Target, a DUF5133 domain-containing protein from Streptomyces: MITPHTQVLRVLLARYAEACARLLEHDTAASRGFLRDTAHTLCVVTGTCGIKDALATADRLLATVATEQSDAAVRPDGASRDQAGQTLAV

Starting nanobody, numbered sequentially along its chain: QVQLVESGGGLVQPGGSLRLSCVDSRSLSRGYISNWYRQAPGKERELVAALIIGGVAYYADSVKGRFTISRDNAKNTVYLQMRDLKPEDTAVYYCNLIDMVTVRAGPWGQGTQVTVSS

The two are predicted to dock like this:
């Protein structure tokens, strides 16, 4: 089950944003590699095949986690906690 | 108005604070990054902070913990709150959008000068 930690998604998105900026300032083999690597990592973590879908999926996951944290005290199906809350690593 | 307009710069003492503002109507799209860059004399422009989808923020290591990027969606305005300013923060600060899918930057504004006198 893939439940990416919001911290991981936030870091990867920030790195991708940096990669975009670096490429636009200096288009080099290094900056292209950095962009490719950060985009690929986002795709892997989000389970998608392209950067557009990766970004959309990350946005949904971050929104879903925020909603889940709002409801963390209430377990679905008559239970207030699902498997000890979020149980994600920091 | 037609493009990004930066404001809020000025002269400040070391340790002081400033808040920069940028009107960024294109940030209504989820596919854009709202960025703050800076360029010191004789140096290349560098990314300082970015605000992206889901409220995710990025900060350059040199400003982490001192600068905070935020936005007011109702005003389509992006802010850069700068605290504990240092002489090395002296630069012209620019706001810019980047399309994260195509990796294309929007037009550059004139920027706003921040000067931290030592």
């Amino acid at each position: 089950m893939i439940t990416p930690h919001t911290q991981v998604l936030r870091v990867l998105l920030a790195r991708y944003a940096e990669a975009c900026a670096r490429l636009l300032e200096h288009d080099t083999a290094a900056s292209r590699g950095f962009l490719r690597d950060t985009a690929h990592t986002l795709c892997v973590v989000t389970g998608t095949c392209g950067i557009k879908d990766a970004l959309a999926t990350a946005d949904r996951l971050l929104a879903t986690v925020a909603t889940e944290q709002s409801d963390a005290a209430v377990r679905p199906d008559g239970a207030s906690r699902d498997q000890a809350g979020q149980t994600l690593a920091v | 108005q037609v493009q990004l307009v930066e404001s809020g710069g000025g002269l400040v003492q070391p340790g002081g604070s400033l808040r920069l503002s940028c009107v960024d109507s294109r940030s209504l799209s989820r596919g854009y990054i709202s960025n703050w860059y800076r360029q010191a004399p004789g140096k290349e422009r560098e990314l300082v902070a970015a605000l992206i989808i889901g409220g995710v923020a990025y900060y350059a290591d040199s400003v982490k913990g001192r600068f905070t990027i935020s936005r007011d969606n109702a005003k389509n305005t992006v802010y850069l709150q700068m605290r504990d300013l240092k002489p090395e923060d002296t630069a012209v600060y620019y706001c810019n959008l980047i399309d994260m899918v195509t990796v294309r930057a929007g037009p550059w504004g004139q920027g706003t000068q921040v000067t931290v006198s030592s």

All structures and binding effects here come from computation, not experiment.

## Mutant 1

Q: What would you expect the binder swap Arg30Ala to do to binding?

A: Probably strengthen it, by prediction. Arg30, in CDR1, forms a salt bridge with target Asp59, which alanine hardly reaches. Binder Met100 gains a contact with target Cys20, but the contacts do not clearly explain the benefit. This mutant becomes the template, the best design so far and the basis for further swaps.

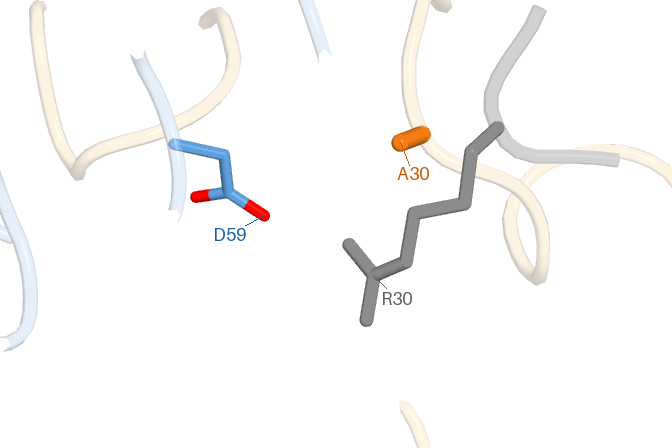
Arg30Ala, with the old side chain gray, the new one orange and target Asp59 blue. Each close-up shows one of several predicted models, with close polar atoms joined by dashes; a bond that most other predictions lack is treated as absent in the text.

## Mutant 2

Q: Is Met100Arg a gain or a loss for binding?

A: A predicted gain. This CDR3 residue keeps its backbone hydrogen bond to target Tyr16 and its contact with Leu55, trading packing against Tyr16, Ala17 and Cys20 for a salt bridge with Asp59. The binder shifts, bringing its framework Tyr37 onto target Ala21. The new seating may matter more than the charge. Arg100 joins the template.

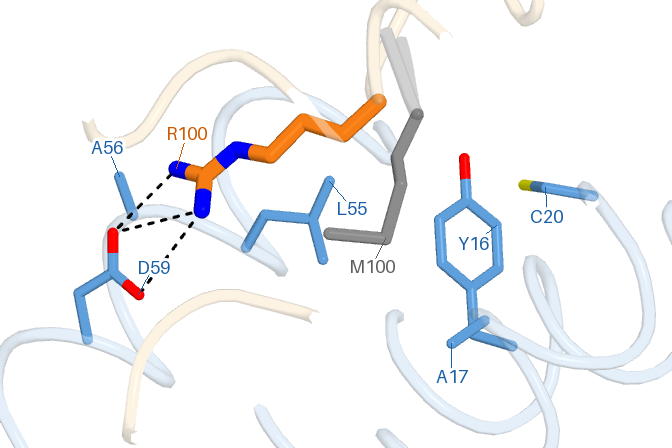
Met100Arg beside target Tyr16, Cys20, Leu55 and Asp59.

## Mutant 3

Q: How does predicted affinity change with Ala50Leu, Gly54Asp, Tyr58Phe and Arg100Trp?

A: It falls steeply. In CDR2, Asp54 puts a negative charge near target Asp59, Phe58 lacks the hydroxyl to bond with target Arg22, and Leu50 meets target Cys20 instead of Ala17. Trp100 forfeits the salt bridge, and the binder moves, losing its Ile33 packing. Repulsion and crowding are plausible causes, but no swap can be singled out.

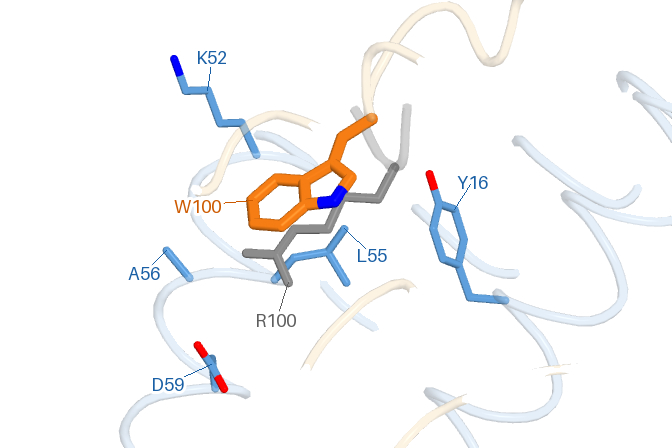
Arg100Trp beside target Tyr16, Lys52, Leu55 and Asp59.

## Mutant 4

Q: Is Arg100Ser harmful or helpful?

A: Neither, the prediction suggests. Serine gives up target Leu55 and Asp59 but retains the backbone hydrogen bond to Tyr16. The salt bridge therefore seems dispensable. The template keeps Arg100.

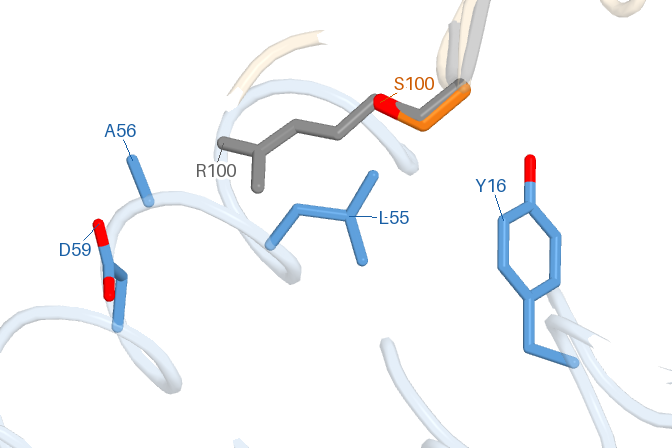
Arg100Ser near target Tyr16, Leu55 and Asp59.

## Mutant 5

Q: What, if anything, should Tyr58Arg do to binding?

A: It is expected to weaken it greatly. Tyrosine lies against target Glu18 and hydrogen-bonds to Arg22, whereas arginine only grazes Glu18. The binder shifts, and its Tyr37 leaves target Ala21. A positive charge so near target Arg22 may be unwelcome.

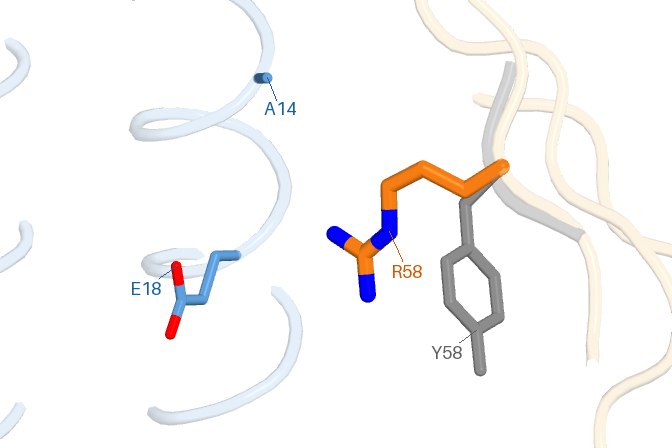
Tyr58Arg near target Ala14 and Glu18, with the old binder overlaid on the new pose.

## Mutant 6

Q: Are Ser29Leu, Ala57Thr, Arg100Phe and Val101Tyr together a gain or a loss?

A: A heavy predicted loss. No reliable binding arrangement emerges, so the new contacts are unknown. In the template, Ser29 and Ala57 contribute little contact, while Arg100 and Val101 rest on target Leu55 and Lys52. Two adjacent aromatic rings might crowd that patch.

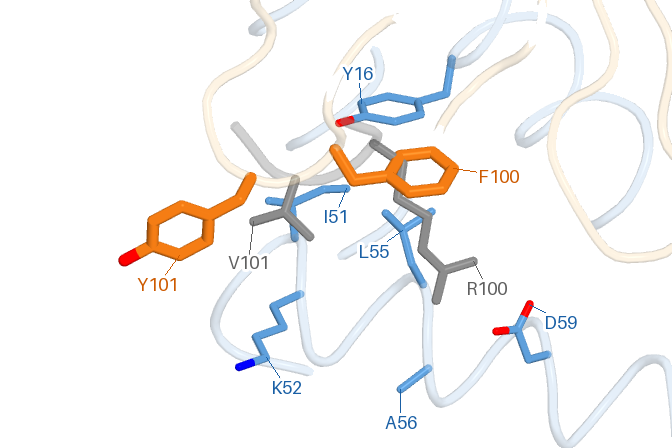
Arg100Phe and Val101Tyr, overlaid on the template's pose, near target Tyr16, Lys52, Leu55 and Asp59.

## Mutant 7

Q: What happens to predicted affinity with Ile33Phe and Ala50Val?

A: It holds steady. Phe33, in CDR1, covers target Tyr16, Ala17 and Cys20 as isoleucine does, and Val50 stays on target Ala17. Although nearby CDR2 contacts rearrange, this nonpolar patch seems to tolerate the larger pair. Neither swap is kept.

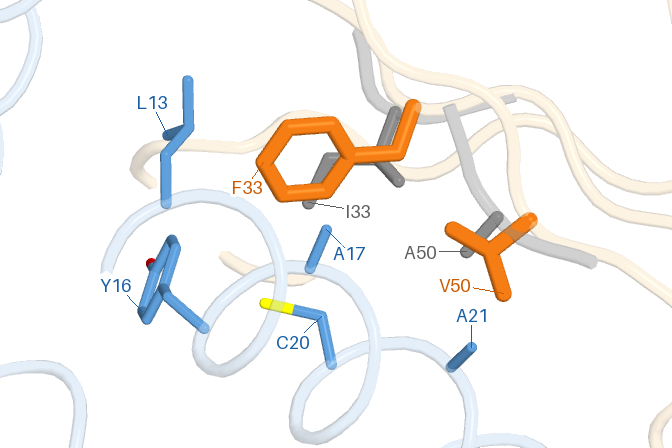
Ile33Phe and Ala50Val beside target Tyr16, Ala17 and Cys20.

## Mutant 8

Q: Does Ile33Ser help or harm?

A: It does severe harm in the prediction. Packing against target Tyr16, Ala17 and Cys20 dwindles to a brush with Ala17. The pose changes, and binder Tyr37, Ala50 and Ile52 each lose a contact. Since phenylalanine is tolerated here, the position probably needs hydrophobic bulk to reach the target's short side chains.

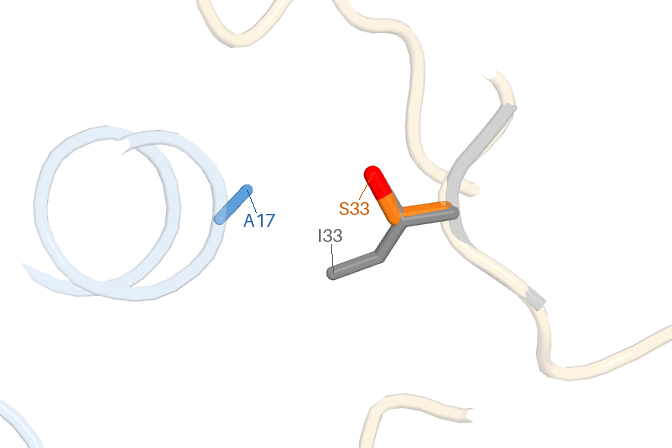
Ile33Ser near target Ala17, with the old binder overlaid on the new pose.

## Mutant 9

Q: What would you expect Val103Ile to do to binding strength?

A: Probably nothing, as modelled. This CDR3 residue stays against target Cys20 but loses Leu35. The extra carbon brings no evident benefit, and Val103 remains.

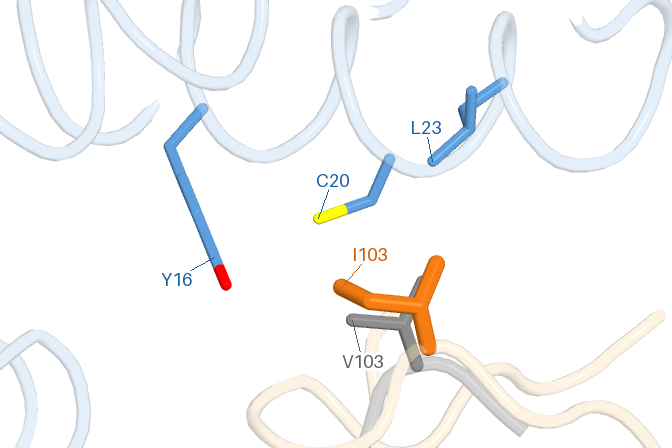
Val103Ile near target Tyr16, Cys20 and Leu23, with the old binder overlaid on the new pose.

## Mutant 10

Q: Is Val56Asp with Ala105Pro a gain or a loss?

A: A computed gain. Asp56, in CDR2, lets go of target Leu13 and Ala14, stays against Arg10 and adds a hydrogen bond between their backbones. Its charge may suit that arginine, though no salt bridge appears. Pro105 touches target Leu24 as alanine does and might stiffen CDR3. Either swap could be responsible, and both enter the template.

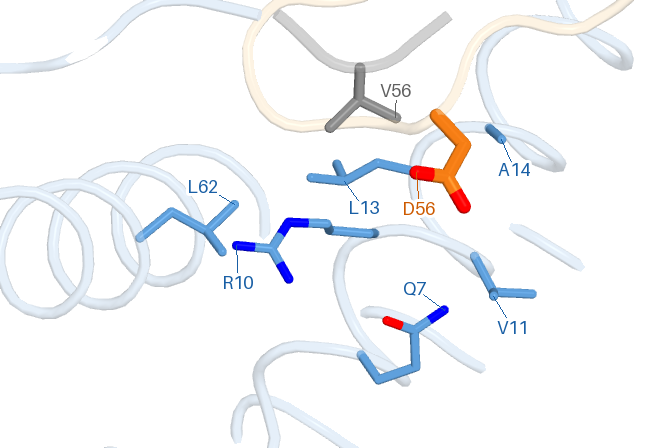
Val56Asp beside target Arg10, Leu13 and Ala14.

## Mutant 11

Q: How does predicted affinity respond to Gly55Asp, Asp56Glu, Arg100Lys and Val101Asp?

A: It drops sharply, and the binder can no longer be placed with confidence. Gly55 lies close to target Arg10, Leu13 and Ala14, where a side chain may not fit. The other swaps alter residues that hold target Arg10, Leu55 and Lys52, so the cause remains open.

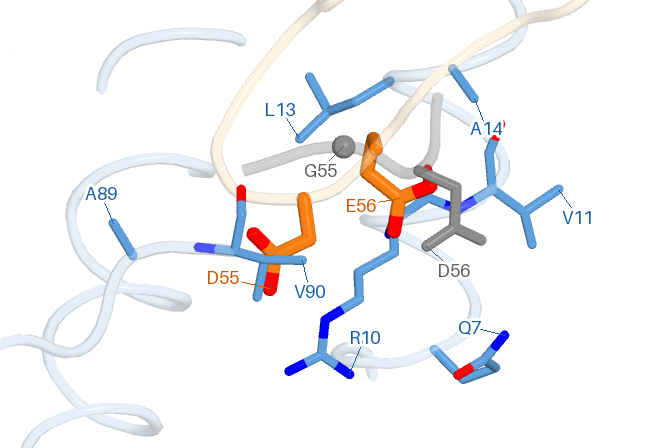
Asp56Glu and Gly55Asp, overlaid on the template's pose, near target Arg10, Leu13 and Ala14.

## Mutant 12

Q: Are Ser29Leu, Gly31Asp, Asn35Thr and Gly106Leu together harmful or helpful?

A: Helpful, by prediction. Binder positions 29, 31 and 106 make no lasting target contact before or after. Asn35 skims target Ala17 and Ala21, and Thr35 only Ala21. Binder Ile52 regains target Tyr16, hinting at an indirect effect, but the contacts explain little. The template takes all four swaps.

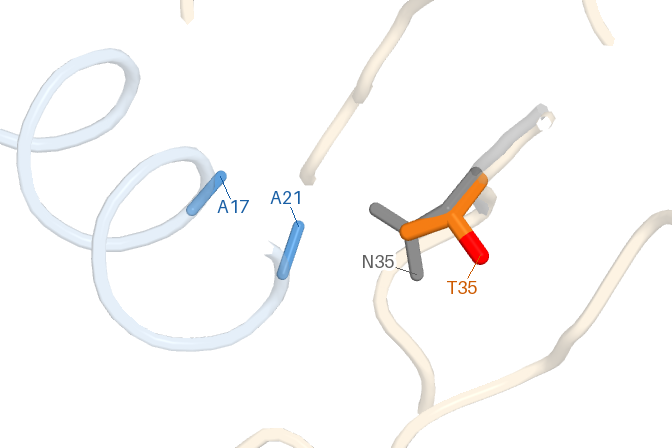
Asn35Thr near target Ala17 and Ala21.

## Mutant 13

Q: What should Asp56Trp do to binding?

A: Weaken it markedly, according to the model. Tryptophan loses the backbone hydrogen bond to target Arg10 and scarcely meets that residue. The binder moves, and its Ile52 slides from target Leu13 and Tyr16 to Ala14. A site that accepts valine and aspartate may be too tight for this ring.

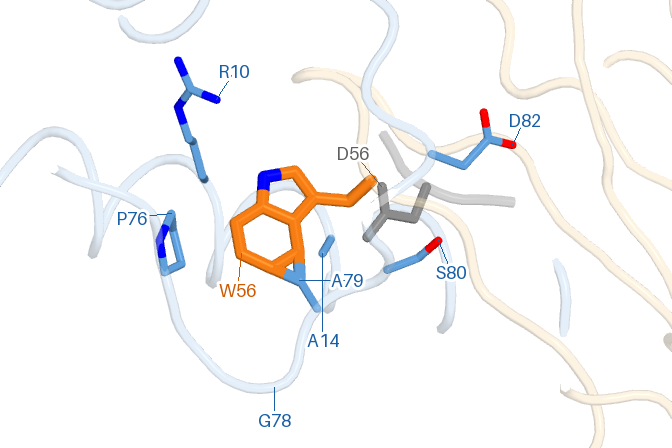
Asp56Trp near target Arg10 and Ala14.

## Mutant 14

Q: Is Tyr58Val a gain or a loss for binding?

A: A predicted wash. Valine loses the hydrogen bond to target Arg22 but keeps Glu18 and adds Ala14, while binder Leu47 settles against target Arg22. Nonpolar packing apparently can stand in for the bond. The template retains Tyr58.

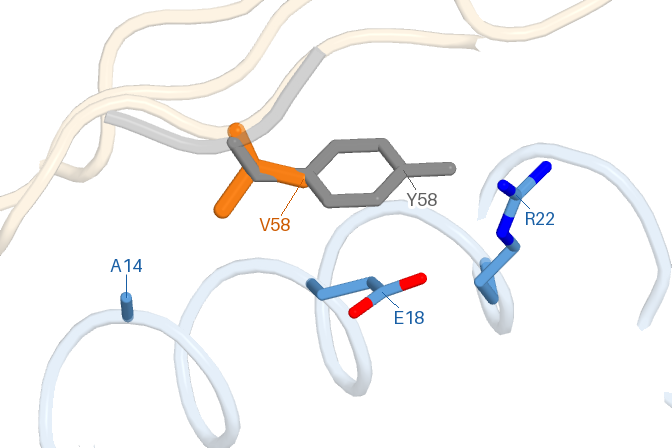
Tyr58Val beside target Ala14, Glu18 and Arg22.

## Mutant 15

Q: What change in predicted affinity follows Ile33Leu, Gly54Ser, Asp56Glu and Pro105Gly?

A: It falls a long way. Leu33 preserves packing against target Ala17 and Cys20, and position 54 stays peripheral. In the shifted pose, however, Glu56 loses hold of target Arg10, and Gly105 nearly leaves target Leu24. The longer acid or a more flexible CDR3 could be responsible, though neither is tested alone.

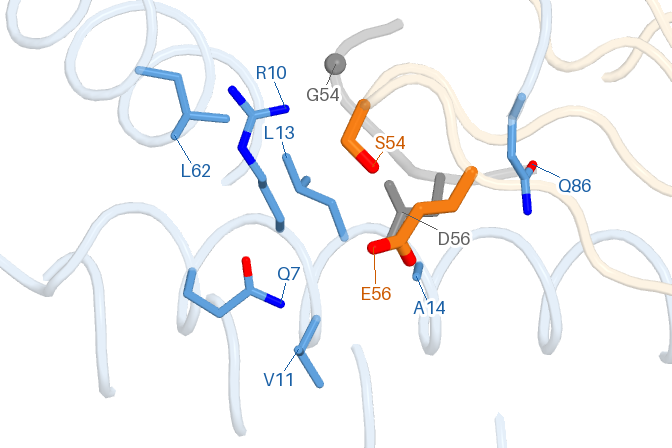
Asp56Glu and Gly54Ser near target Arg10, Leu13 and Leu62.

## Mutant 16

Q: Is Arg100His harmful or helpful?

A: Very harmful, as computed. Arginine engages target Tyr16, Leu55 and Asp59, but histidine yields no dependable pose to compare. Because serine is tolerated, losing the salt bridge is an unlikely explanation by itself. A rigid ring may fit poorly here, consistent with the mutants carrying Trp100 and Phe100.

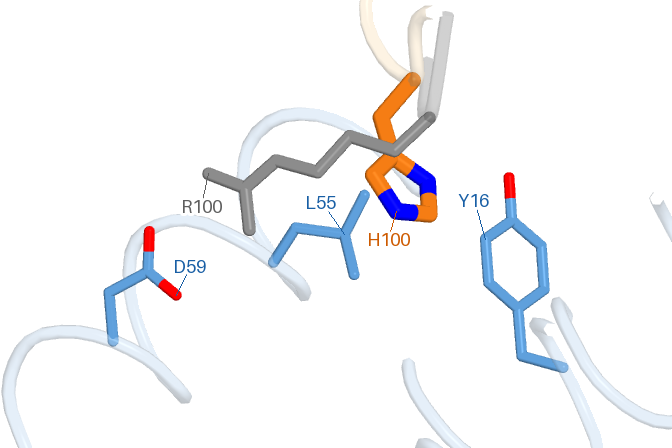
Arg100His, overlaid on the template's pose, near target Tyr16, Leu55 and Asp59.

## What the target wants

The best design is mutant 12, predicted to bind far better than the starting nanobody. It carries Ser29Leu, Arg30Ala, Gly31Asp, Asn35Thr, Val56Asp, Met100Arg, Ala105Pro and Gly106Leu.

Final sequence: QVQLVESGGGLVQPGGSLRLSCVDSRSLLADYISTWYRQAPGKERELVAALIIGGDAYYADSVKGRFTISRDNAKNTVYLQMRDLKPEDTAVYYCNLIDRVTVRPLPWGQGTQVTVSS

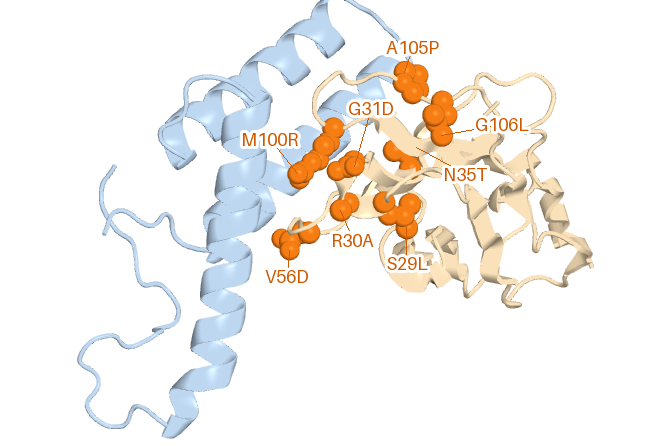
The final complex, with the target pale blue, the binder pale orange and side chains that differ from the start as orange spheres.

The predictions favor nonpolar cover along the target helix from Leu13 to Leu24. Binder Ile33, Ala50 and Ile52 gather around target Ala17, while binder Tyr37, Ile98, Val103, Pro105 and Trp108 share target Cys20, Ala21 and Leu24. Position 33 appears to need a substantial hydrophobic side chain.

Around this core, they favor a compact binder residue at 56 beside target Arg10, with aspartate, accompanied by Pro105, faring best. Position 58 accepts tyrosine or valine against target Glu18. Position 100 accepts arginine or serine, both keeping the backbone hydrogen bond to target Tyr16.

They disfavor serine at 33, tryptophan at 56, arginine at 58 and histidine at 100. Glutamate at 56, larger rings at 100 and acids at 54, 55 or 101 also look risky, though that evidence comes only from combined swaps.